# Side chains at the interface of a minibinder and Expansin-B6

The surface covered by this binder lies on the expansin-like EG45 domain of Expansin-B6 from Arabidopsis thaliana. It combines exposed strand edges, which offer backbone hydrogen bonds, with hydrophobic patches and loops bearing polar and charged groups.

Target sequence: GGACGFAVANPPLYGMVSAGGPSVFNNGIGCGTCFQILCNGHPACSRRPITVTITDECPGGPCASEPAHFDLSGKAMGALARPGQGDRLRSAGVLRVYYIRVECLYRRT

Starting minibinder, 86 residues: NPDQQDELDLLIKDNSGNIYRVHLRREGDTYRIIEQSKDFPKKYANKTLELIEAPDGKFYAVIEGKVFETLMKPSEVSSNPSLDSQ

Folding the sequences together gives this model.
Amino acid sequence: GGACGFAVANPPLYGMVSAGGPSVFNNGIGCGTCFQILCNGHPACSRRPITVTITDECPGGPCASEPAHFDLSGKAMGALARPGQGDRLRSAGVLRVYYIRVECLYRRT
Amino acid sequence: NPDQQDELDLLIKDNSGNIYRVHLRREGDTYRIIEQSKDFPKKYANKTLELIEAPDGKFYAVIEGKVFETLMKPSEVSSNPSLDSQ
Repeated sequence: GGACGFAVANPPLYGMVSAGGPSVFNNGIGCGTCFQILCNGHPACSRRPITVTITDECPGGPCASEPAHFDLSGKAMGALARPGQGDRLRSAGVLRVYYIRVECLYRRT
Repeated sequence: NPDQQDELDLLIKDNSGNIYRVHLRREGDTYRIIEQSKDFPKKYANKTLELIEAPDGKFYAVIEGKVFETLMKPSEVSSNPSLDSQ
């Protein structure tokens, strides 16, 4: 699924995925790269970093904005939220976050 | 739970410009340093790291009262539930 052709719901991704804006997707070079994301500006933010894998392109609209933009899966957005607060973040529109590129360390089950 | 995000790496910088990698395990509202690059002072091994947002919007790491700059960058996110089903 998506522009990178990954099976996003299955191991090892388990739906912790994102589309990237142009600077993140980087014409496909960004496929499979991983990023830590931290939100702290919304009351529903857990202040716990999450890690997502880039699996798709988001070429326009808010995704074209500077700096980098991430279009998170519903599962990934929920993981940014405090327990029970995922829908508040999913419905909040565009959120300010902090990010850093990281090594992809997939977890075993 | 395969979705747990309880460990992370950070790059932090001291006043002299030295950059260190620290590997952290979340412990409530703070983090424990569980592994670090070899140039990092050993006195901070297994110590608590606090992530603190300053009024300027930047995040700092505080370890035993010493302040380090994080190298995290500002960005924006939005929600795209269609990605869950790909």

Binder residues 73 to 79 form a strand that pairs with the target backbone along Leu95 to Tyr99 and Phe70 to Leu72. A short binder helix follows, near target Ser73, while the binder's body lies against target Arg48, Pro49 and Tyr98.

All structures and binding effects described here are computed, and none has been measured. Each candidate is compared with the reference, the best design so far.

## L83D

Binder Leu83, in the short helix, rests against target Ser18, Ala19, Asp56 and Ser73. With aspartate here, the candidate is less likely to bind, by the model. It cannot be placed reliably on the target, so its contacts are unknown. Putting a negative charge beside target Asp56 is a plausible cause.

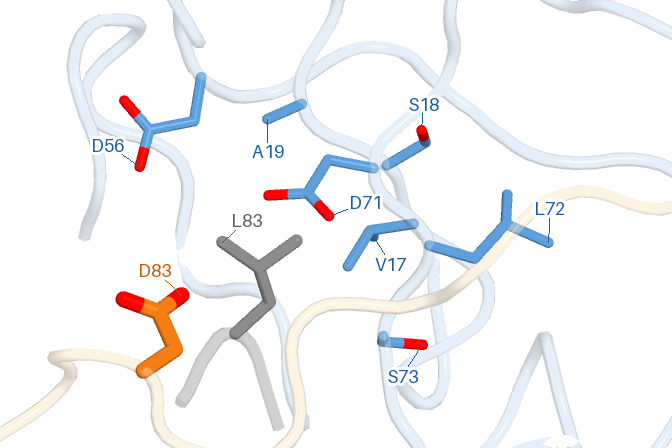
L83D overlaid on the reference pose, with the old side chain gray, the new one orange, and target residues including Ser18, Ala19 and Asp56 blue. Here and below, any dashes link polar atoms that lie close in one sampled model; the text counts only contacts that most of the models share.

## F59L

Phe59 sits on a binder strand and touches target Leu38, Asn40 and Tyr98. Leucine brings a large predicted gain, and this candidate becomes the reference.

Leu59 keeps only Tyr98, but elsewhere binder Asp6 forms a salt bridge with target Arg48, and binder Arg26 and Asp29 reach target Arg47. The smaller side chain may let the binder settle toward this arginine loop.

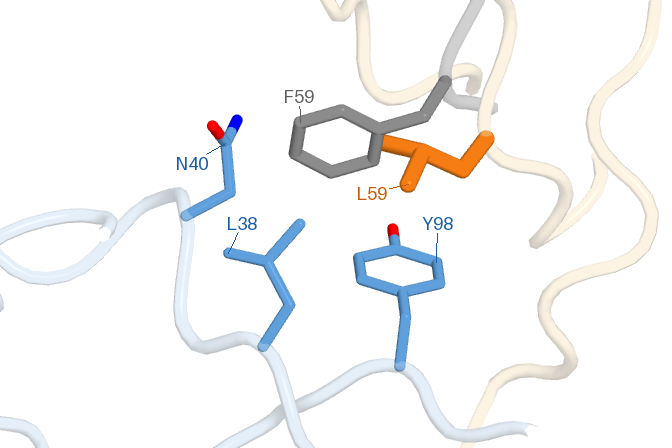
F59L beside target Leu38, Asn40 and Tyr98.

## S75W

In the binder's pairing strand, Ser75 hydrogen-bonds to the backbone of target Ala68 and Val97 and lies against Phe70 and Tyr99. The tryptophan candidate comes out far behind in the prediction. Its ring adds contacts with target Val24 and His69, while binder Met72 loses target Leu38. So much bulk probably strains the surrounding fit.

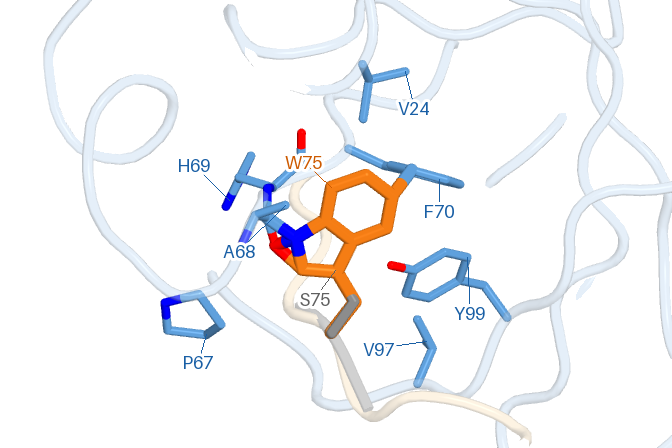
S75W among target Val24, Ala68, His69, Phe70 and Tyr99.

## L83F

Phenylalanine replaces binder Leu83 on the target patch of Ser18, Ala19, Asp56 and Ser73. This candidate is expected to be a weaker binder. The ring reaches target Val17 and Leu72 but leaves Asp56, and binder Asp84 loses contacts along target Ser73 to Lys75. Accommodating the ring may displace its neighbor.

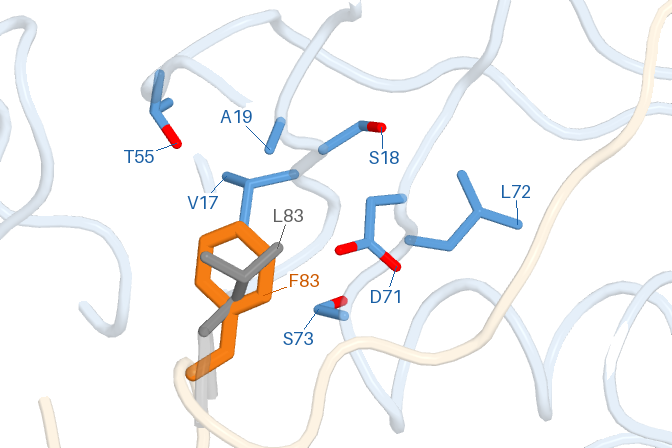
L83F with target Val17, Ser18, Ala19, Leu72 and Ser73.

## K73S + V77L

Both substitutions fall in the pairing strand, where binder Lys73 meets target Tyr99 and binder Val77 nestles among target Phe70, Leu72, Met77, Leu95 and Val97. Together they give a predicted loss.

Ser73 preserves the lysine's contacts, whereas Leu77 stops packing against Phe70 and Leu95. The salt bridge from binder Asp6 to target Arg48 also disappears. Leucine may fit this pocket poorly, but neither substitution is tested alone.

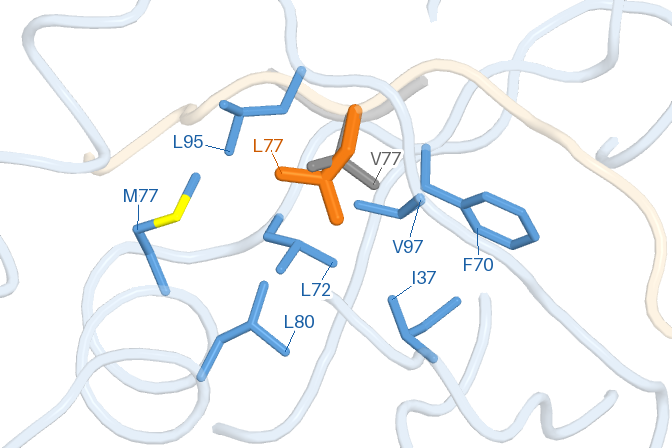
V77L amid target Phe70, Leu72, Met77, Leu95 and Val97.

## D29P

Binder Asp29, in a loop, holds target Arg47 through a backbone hydrogen bond and a salt bridge. Proline leaves the prediction about level, and the reference stays. The hydrogen bond survives without the salt bridge, suggesting that this charge pair contributes little.

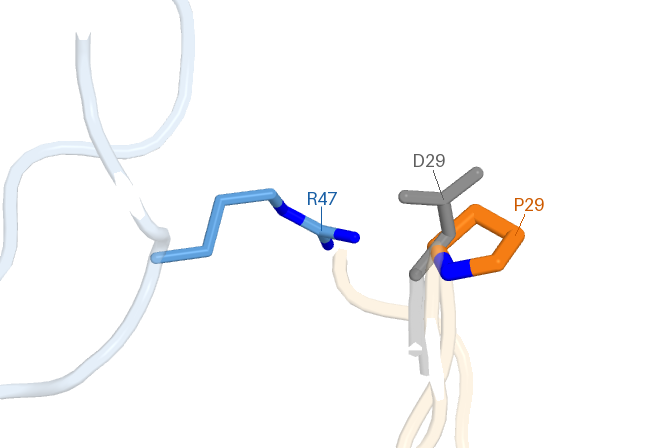
D29P next to target Arg47.

## E76D + N80F

Binder Glu76 makes main-chain hydrogen bonds to target His69 and Phe70 and touches Val94. Just past the strand, binder Asn80 bonds to target Asp71 and Leu72. Changing them to aspartate and phenylalanine makes the candidate much less likely to bind, by the model.

Asp76 gains a salt bridge with target Arg96 but gives up its main-chain bonds. Phe80 reaches target Ala19 and loses the hydrogen bond to Asp71. A disrupted bonding network is the likely cost, though the blame cannot be divided.

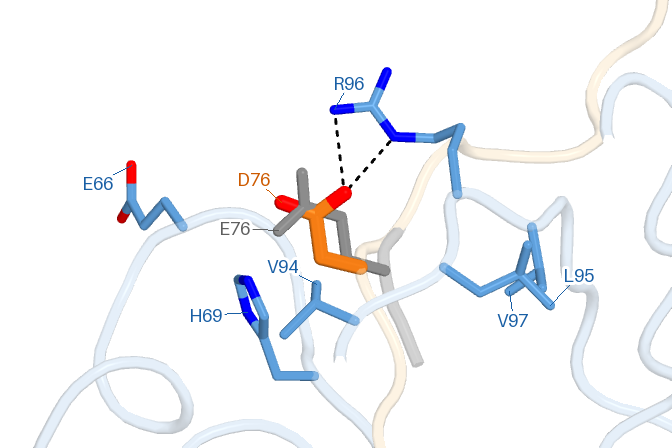
E76D near target His69, Val94 and Arg96.

## D84L

From the binder helix, Asp84 touches target Ser73 and hydrogen-bonds to the backbone of Gly74 and Lys75. Leucine comes out behind in the prediction. It contacts target Gly15 and Ser73 without those bonds, and binder Gln86 loses its bond to target Asp56. Aspartate probably caps the start of the target helix, where backbone NH groups need acceptors.

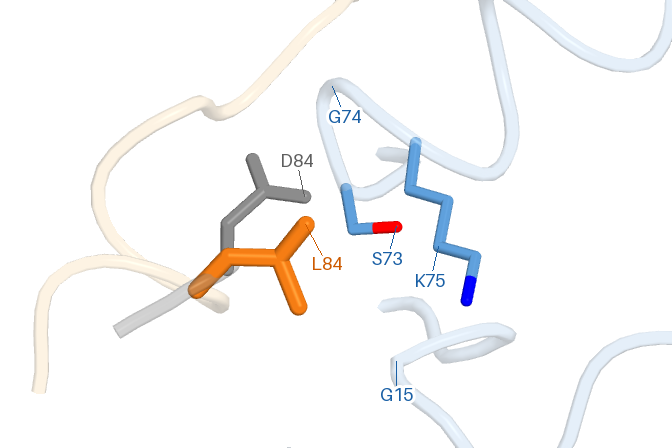
D84L beside target Gly15, Ser73, Gly74 and Lys75.

## S75Y + L83F

This candidate puts tyrosine at binder Ser75, beside target Ala68, Phe70 and Tyr99, and phenylalanine at binder Leu83, beside target Ser18 and Ala19. The result is a large predicted loss.

Tyr75 reaches target Pro67 and bonds to Tyr99, but loses Phe70 and the bond to Ala68. Phe83 adds target Val17 and Leu72. Since L83F alone costs less, the tyrosine probably contributes.

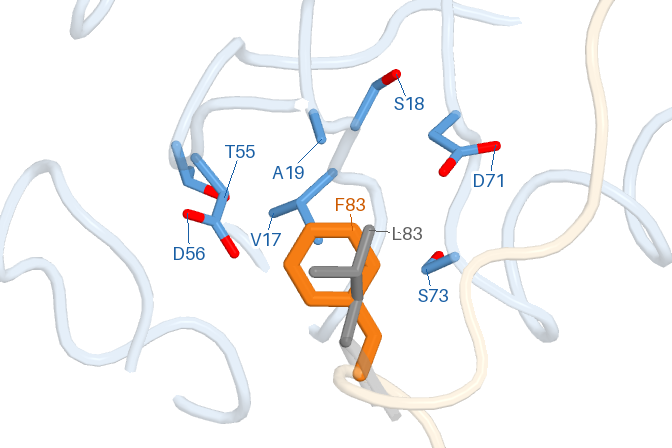
L83F in the double substitution, with target Val17, Ser18, Ala19 and Asp56.

## E53F

Glu53, on a binder strand, hydrogen-bonds to target Asn40 and the Gly41 backbone while touching Tyr98. With phenylalanine, the design is expected to be a weaker binder. The ring lies against target Leu38, Asn40 and Tyr98, but this packing apparently does not repay the lost hydrogen bonds.

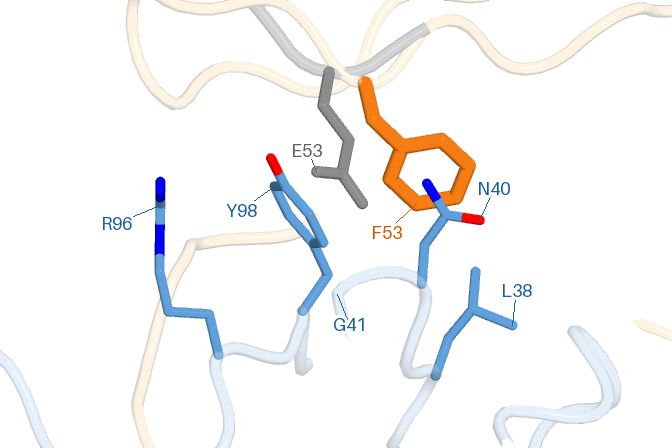
E53F with target Leu38, Asn40, Gly41 and Tyr98.

## L11I

Leu11, on the binder's first strand, has no persistent target contact in the reference. Isoleucine produces essentially no predicted change and is not kept. It too stays clear of the target, which fits a neutral result for so conservative an exchange.

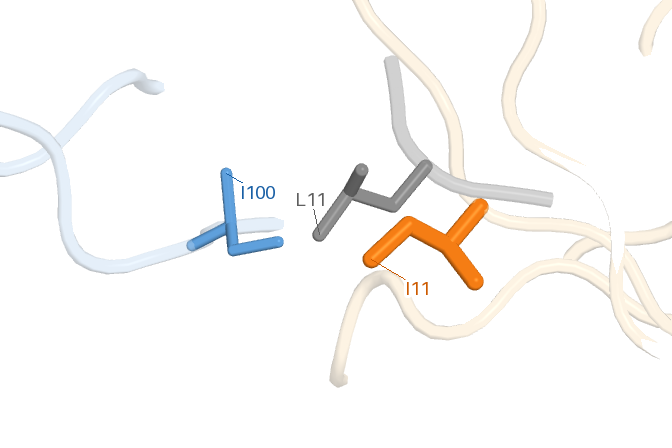
L11I and target Ile100.

## M72V

Binder Met72, in the loop before the pairing strand, spans target Leu38, Tyr98 and Tyr99. Valine makes the candidate less likely to bind, by the model. Only the Tyr98 contact remains, so the short, branched side chain seems unable to cover this patch.

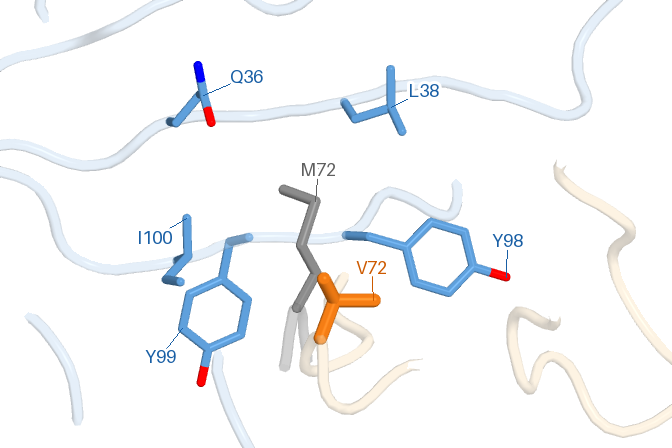
M72V facing target Leu38, Tyr98 and Tyr99.

## S75Y

Here tyrosine alone replaces binder Ser75, which bonds to target Ala68 and touches Phe70 and Tyr99. The candidate falls far behind in the prediction. Again the ring gains target Pro67 and a bond to Tyr99 at the expense of Phe70 and the Ala68 bond. Taken with tryptophan, this suggests too little room for an aromatic ring.

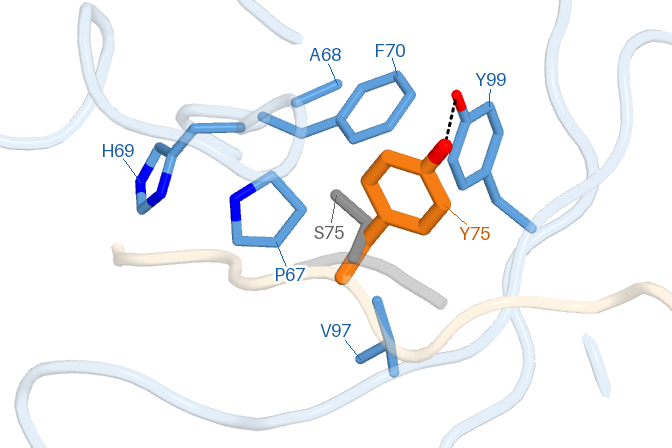
S75Y among target Pro67, Ala68, Phe70 and Tyr99.

## R26S + L83N

Binder Arg26 extends from a strand against target Arg47 and Arg48, close to the latter's like charge, while binder Leu83 covers the patch around target Ala19. Substituting serine and asparagine, respectively, gives a predicted loss.

Ser26 only grazes the arginines, and Asn83 leaves its patch, just brushing target Asp71. Lost leucine packing would agree with the other results at position 83, but the serine's share is unknown.

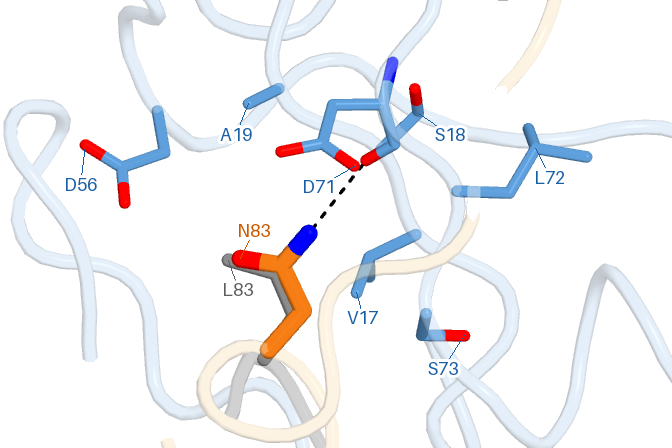
L83N near target Ser18, Ala19, Asp56 and Asp71.

## D84N

Binder Asp84, bonded to the backbone of target Gly74 and Lys75, becomes its neutral amide. This candidate is expected to be a weaker binder. Asn84 makes only glancing contact with target Ser73 to Lys75. Because its size is nearly unchanged, the charged carboxylate is probably what suits the positive end of that helix.

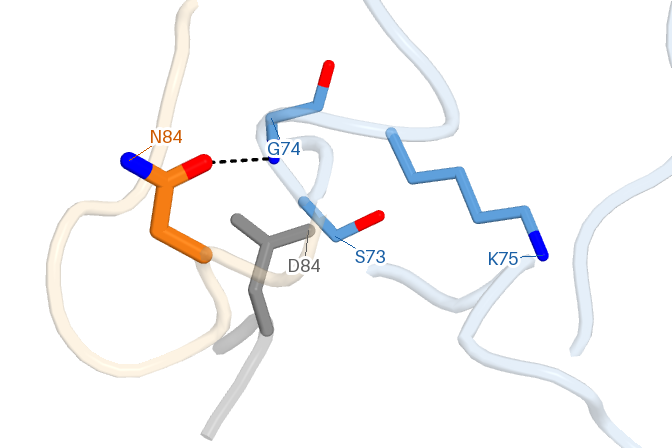
D84N beside target Ser73, Gly74 and Lys75.

## M72W

Tryptophan takes the place of binder Met72 over target Leu38, Tyr98 and Tyr99. It comes out behind in the prediction. The ring adds target Gln36, Ile37 and Ile100, yet the pairing strand loses hydrogen bonds to target Ala68 and His69, and binder Val77 loses target Phe70. Extra local packing may come at the price of shifting the strand.

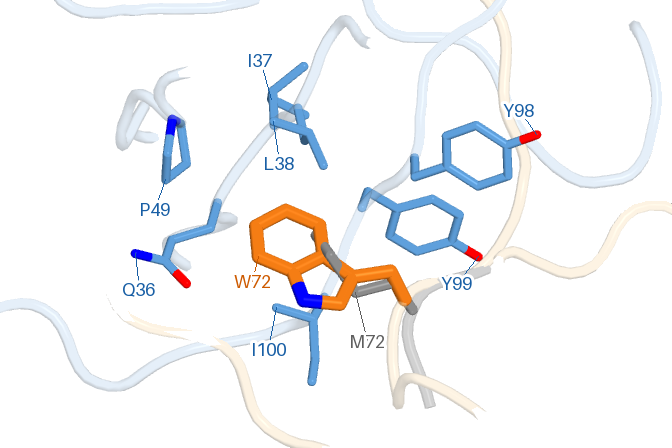
M72W against target Gln36, Ile37, Leu38, Tyr98 and Ile100.

## S75V

Valine replaces binder Ser75, which bonds to target Ala68 and Val97 and touches Phe70 and Tyr99. The candidate is more likely to bind, by the model, and becomes the reference, carrying F59L + S75V.

Val75 packs against target Ala68, Phe70, Val97 and Tyr99 and retains the backbone pairing with Val97. Compact hydrophobic packing and valine's preference for strands likely outweigh the loss of the Ala68 bond and of that between binder Glu76 and target Phe70.

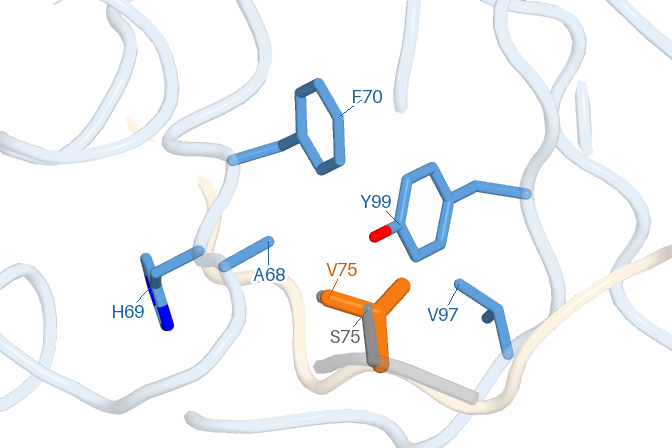
S75V among target Ala68, Phe70, Val97 and Tyr99.

## D29E

In this reference, binder Asp29 makes just a backbone hydrogen bond to target Arg47. Glutamate comes out about even in the prediction and is not carried forward. It keeps that bond and adds salt bridges to target Arg47 and Arg82, which may be worth little where water competes for the charges.

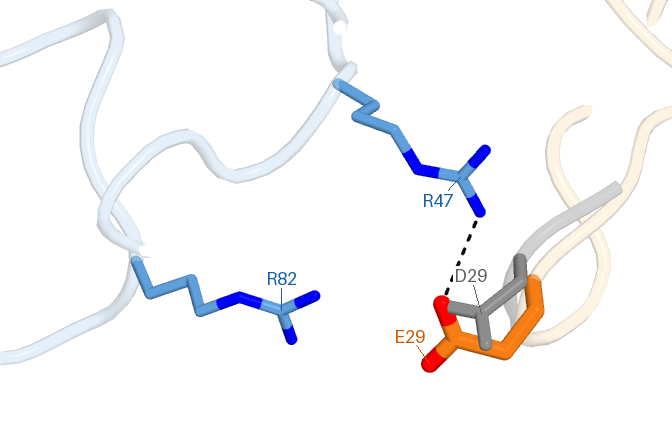
D29E with target Arg47 and Arg82.

## L8F + R26N

On the binder's first strand, Leu8 touches target Pro49 and becomes phenylalanine. Binder Arg26, against target Arg47 and Arg48, becomes asparagine. The pair yields a predicted gain, and both substitutions are kept.

Phe8 still rests on Pro49. Asn26 touches Arg48 and bonds to the Arg47 backbone, and binder Gly28 also gains a bond to Arg47. Relief of charge repulsion, the new bonds and aromatic packing on proline could all help, but their effects are not separated.

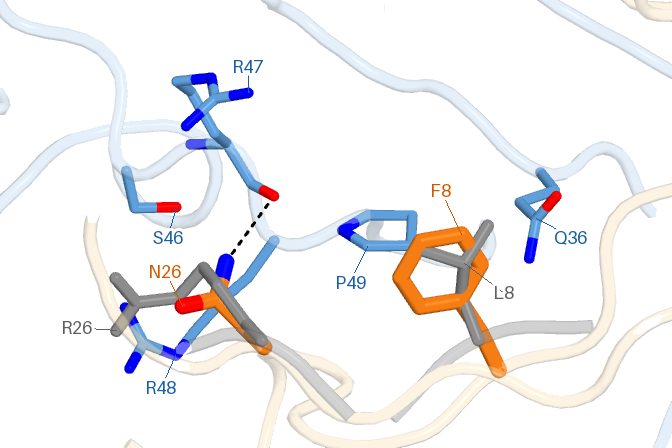
L8F + R26N near target Arg47, Arg48 and Pro49.

## The final design and what the target wants

The best design overall carries L8F + R26N + F59L + S75V. It is expected to be a much stronger binder than the start, and its interface is predicted with confidence.

Final sequence: NPDQQDEFDLLIKDNSGNIYRVHLRNEGDTYRIIEQSKDFPKKYANKTLELIEAPDGKLYAVIEGKVFETLMKPVEVSSNPSLDSQ

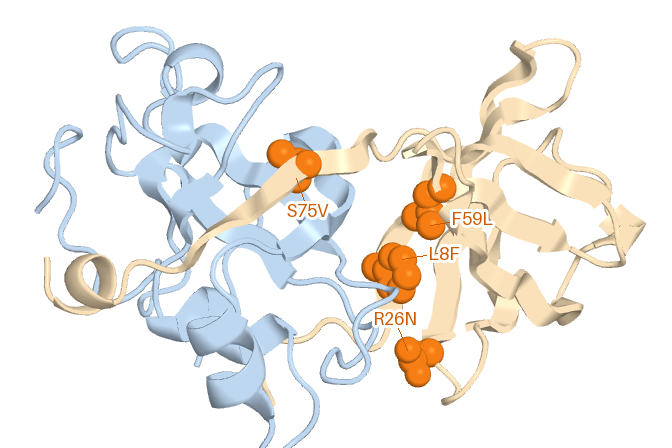
The final complex, with the target pale blue, the binder pale orange and the substituted side chains as orange spheres.

The predictions favor a binder strand at positions 73 to 79 that pairs with the target backbone and presents compact hydrophobic side chains, with valine at 75 and 77. Aromatic rings at 75 are strongly disfavored. Binder Glu76 and Asn80 are best retained, although their evidence, like that for Val77, comes from paired substitutions.

Around the strand, the predictions favor flexible methionine at binder position 72 over valine or tryptophan, and leucine over phenylalanine at 59 and 83. Polar replacements at 83 are best avoided. Binder Asp84 and Glu53 supply hydrogen bonds that the hydrophobic substitutes do not make up for, and at 84 even asparagine falls short.

Beside target Arg47 to Pro49, the favored combination is an aromatic residue at binder position 8 with a neutral hydrogen-bonding residue at 26, while salt bridges from position 29 make little difference. Throughout, the predictions favor side chains that fit the available space over bulkier ones that add contacts while disturbing their neighbors.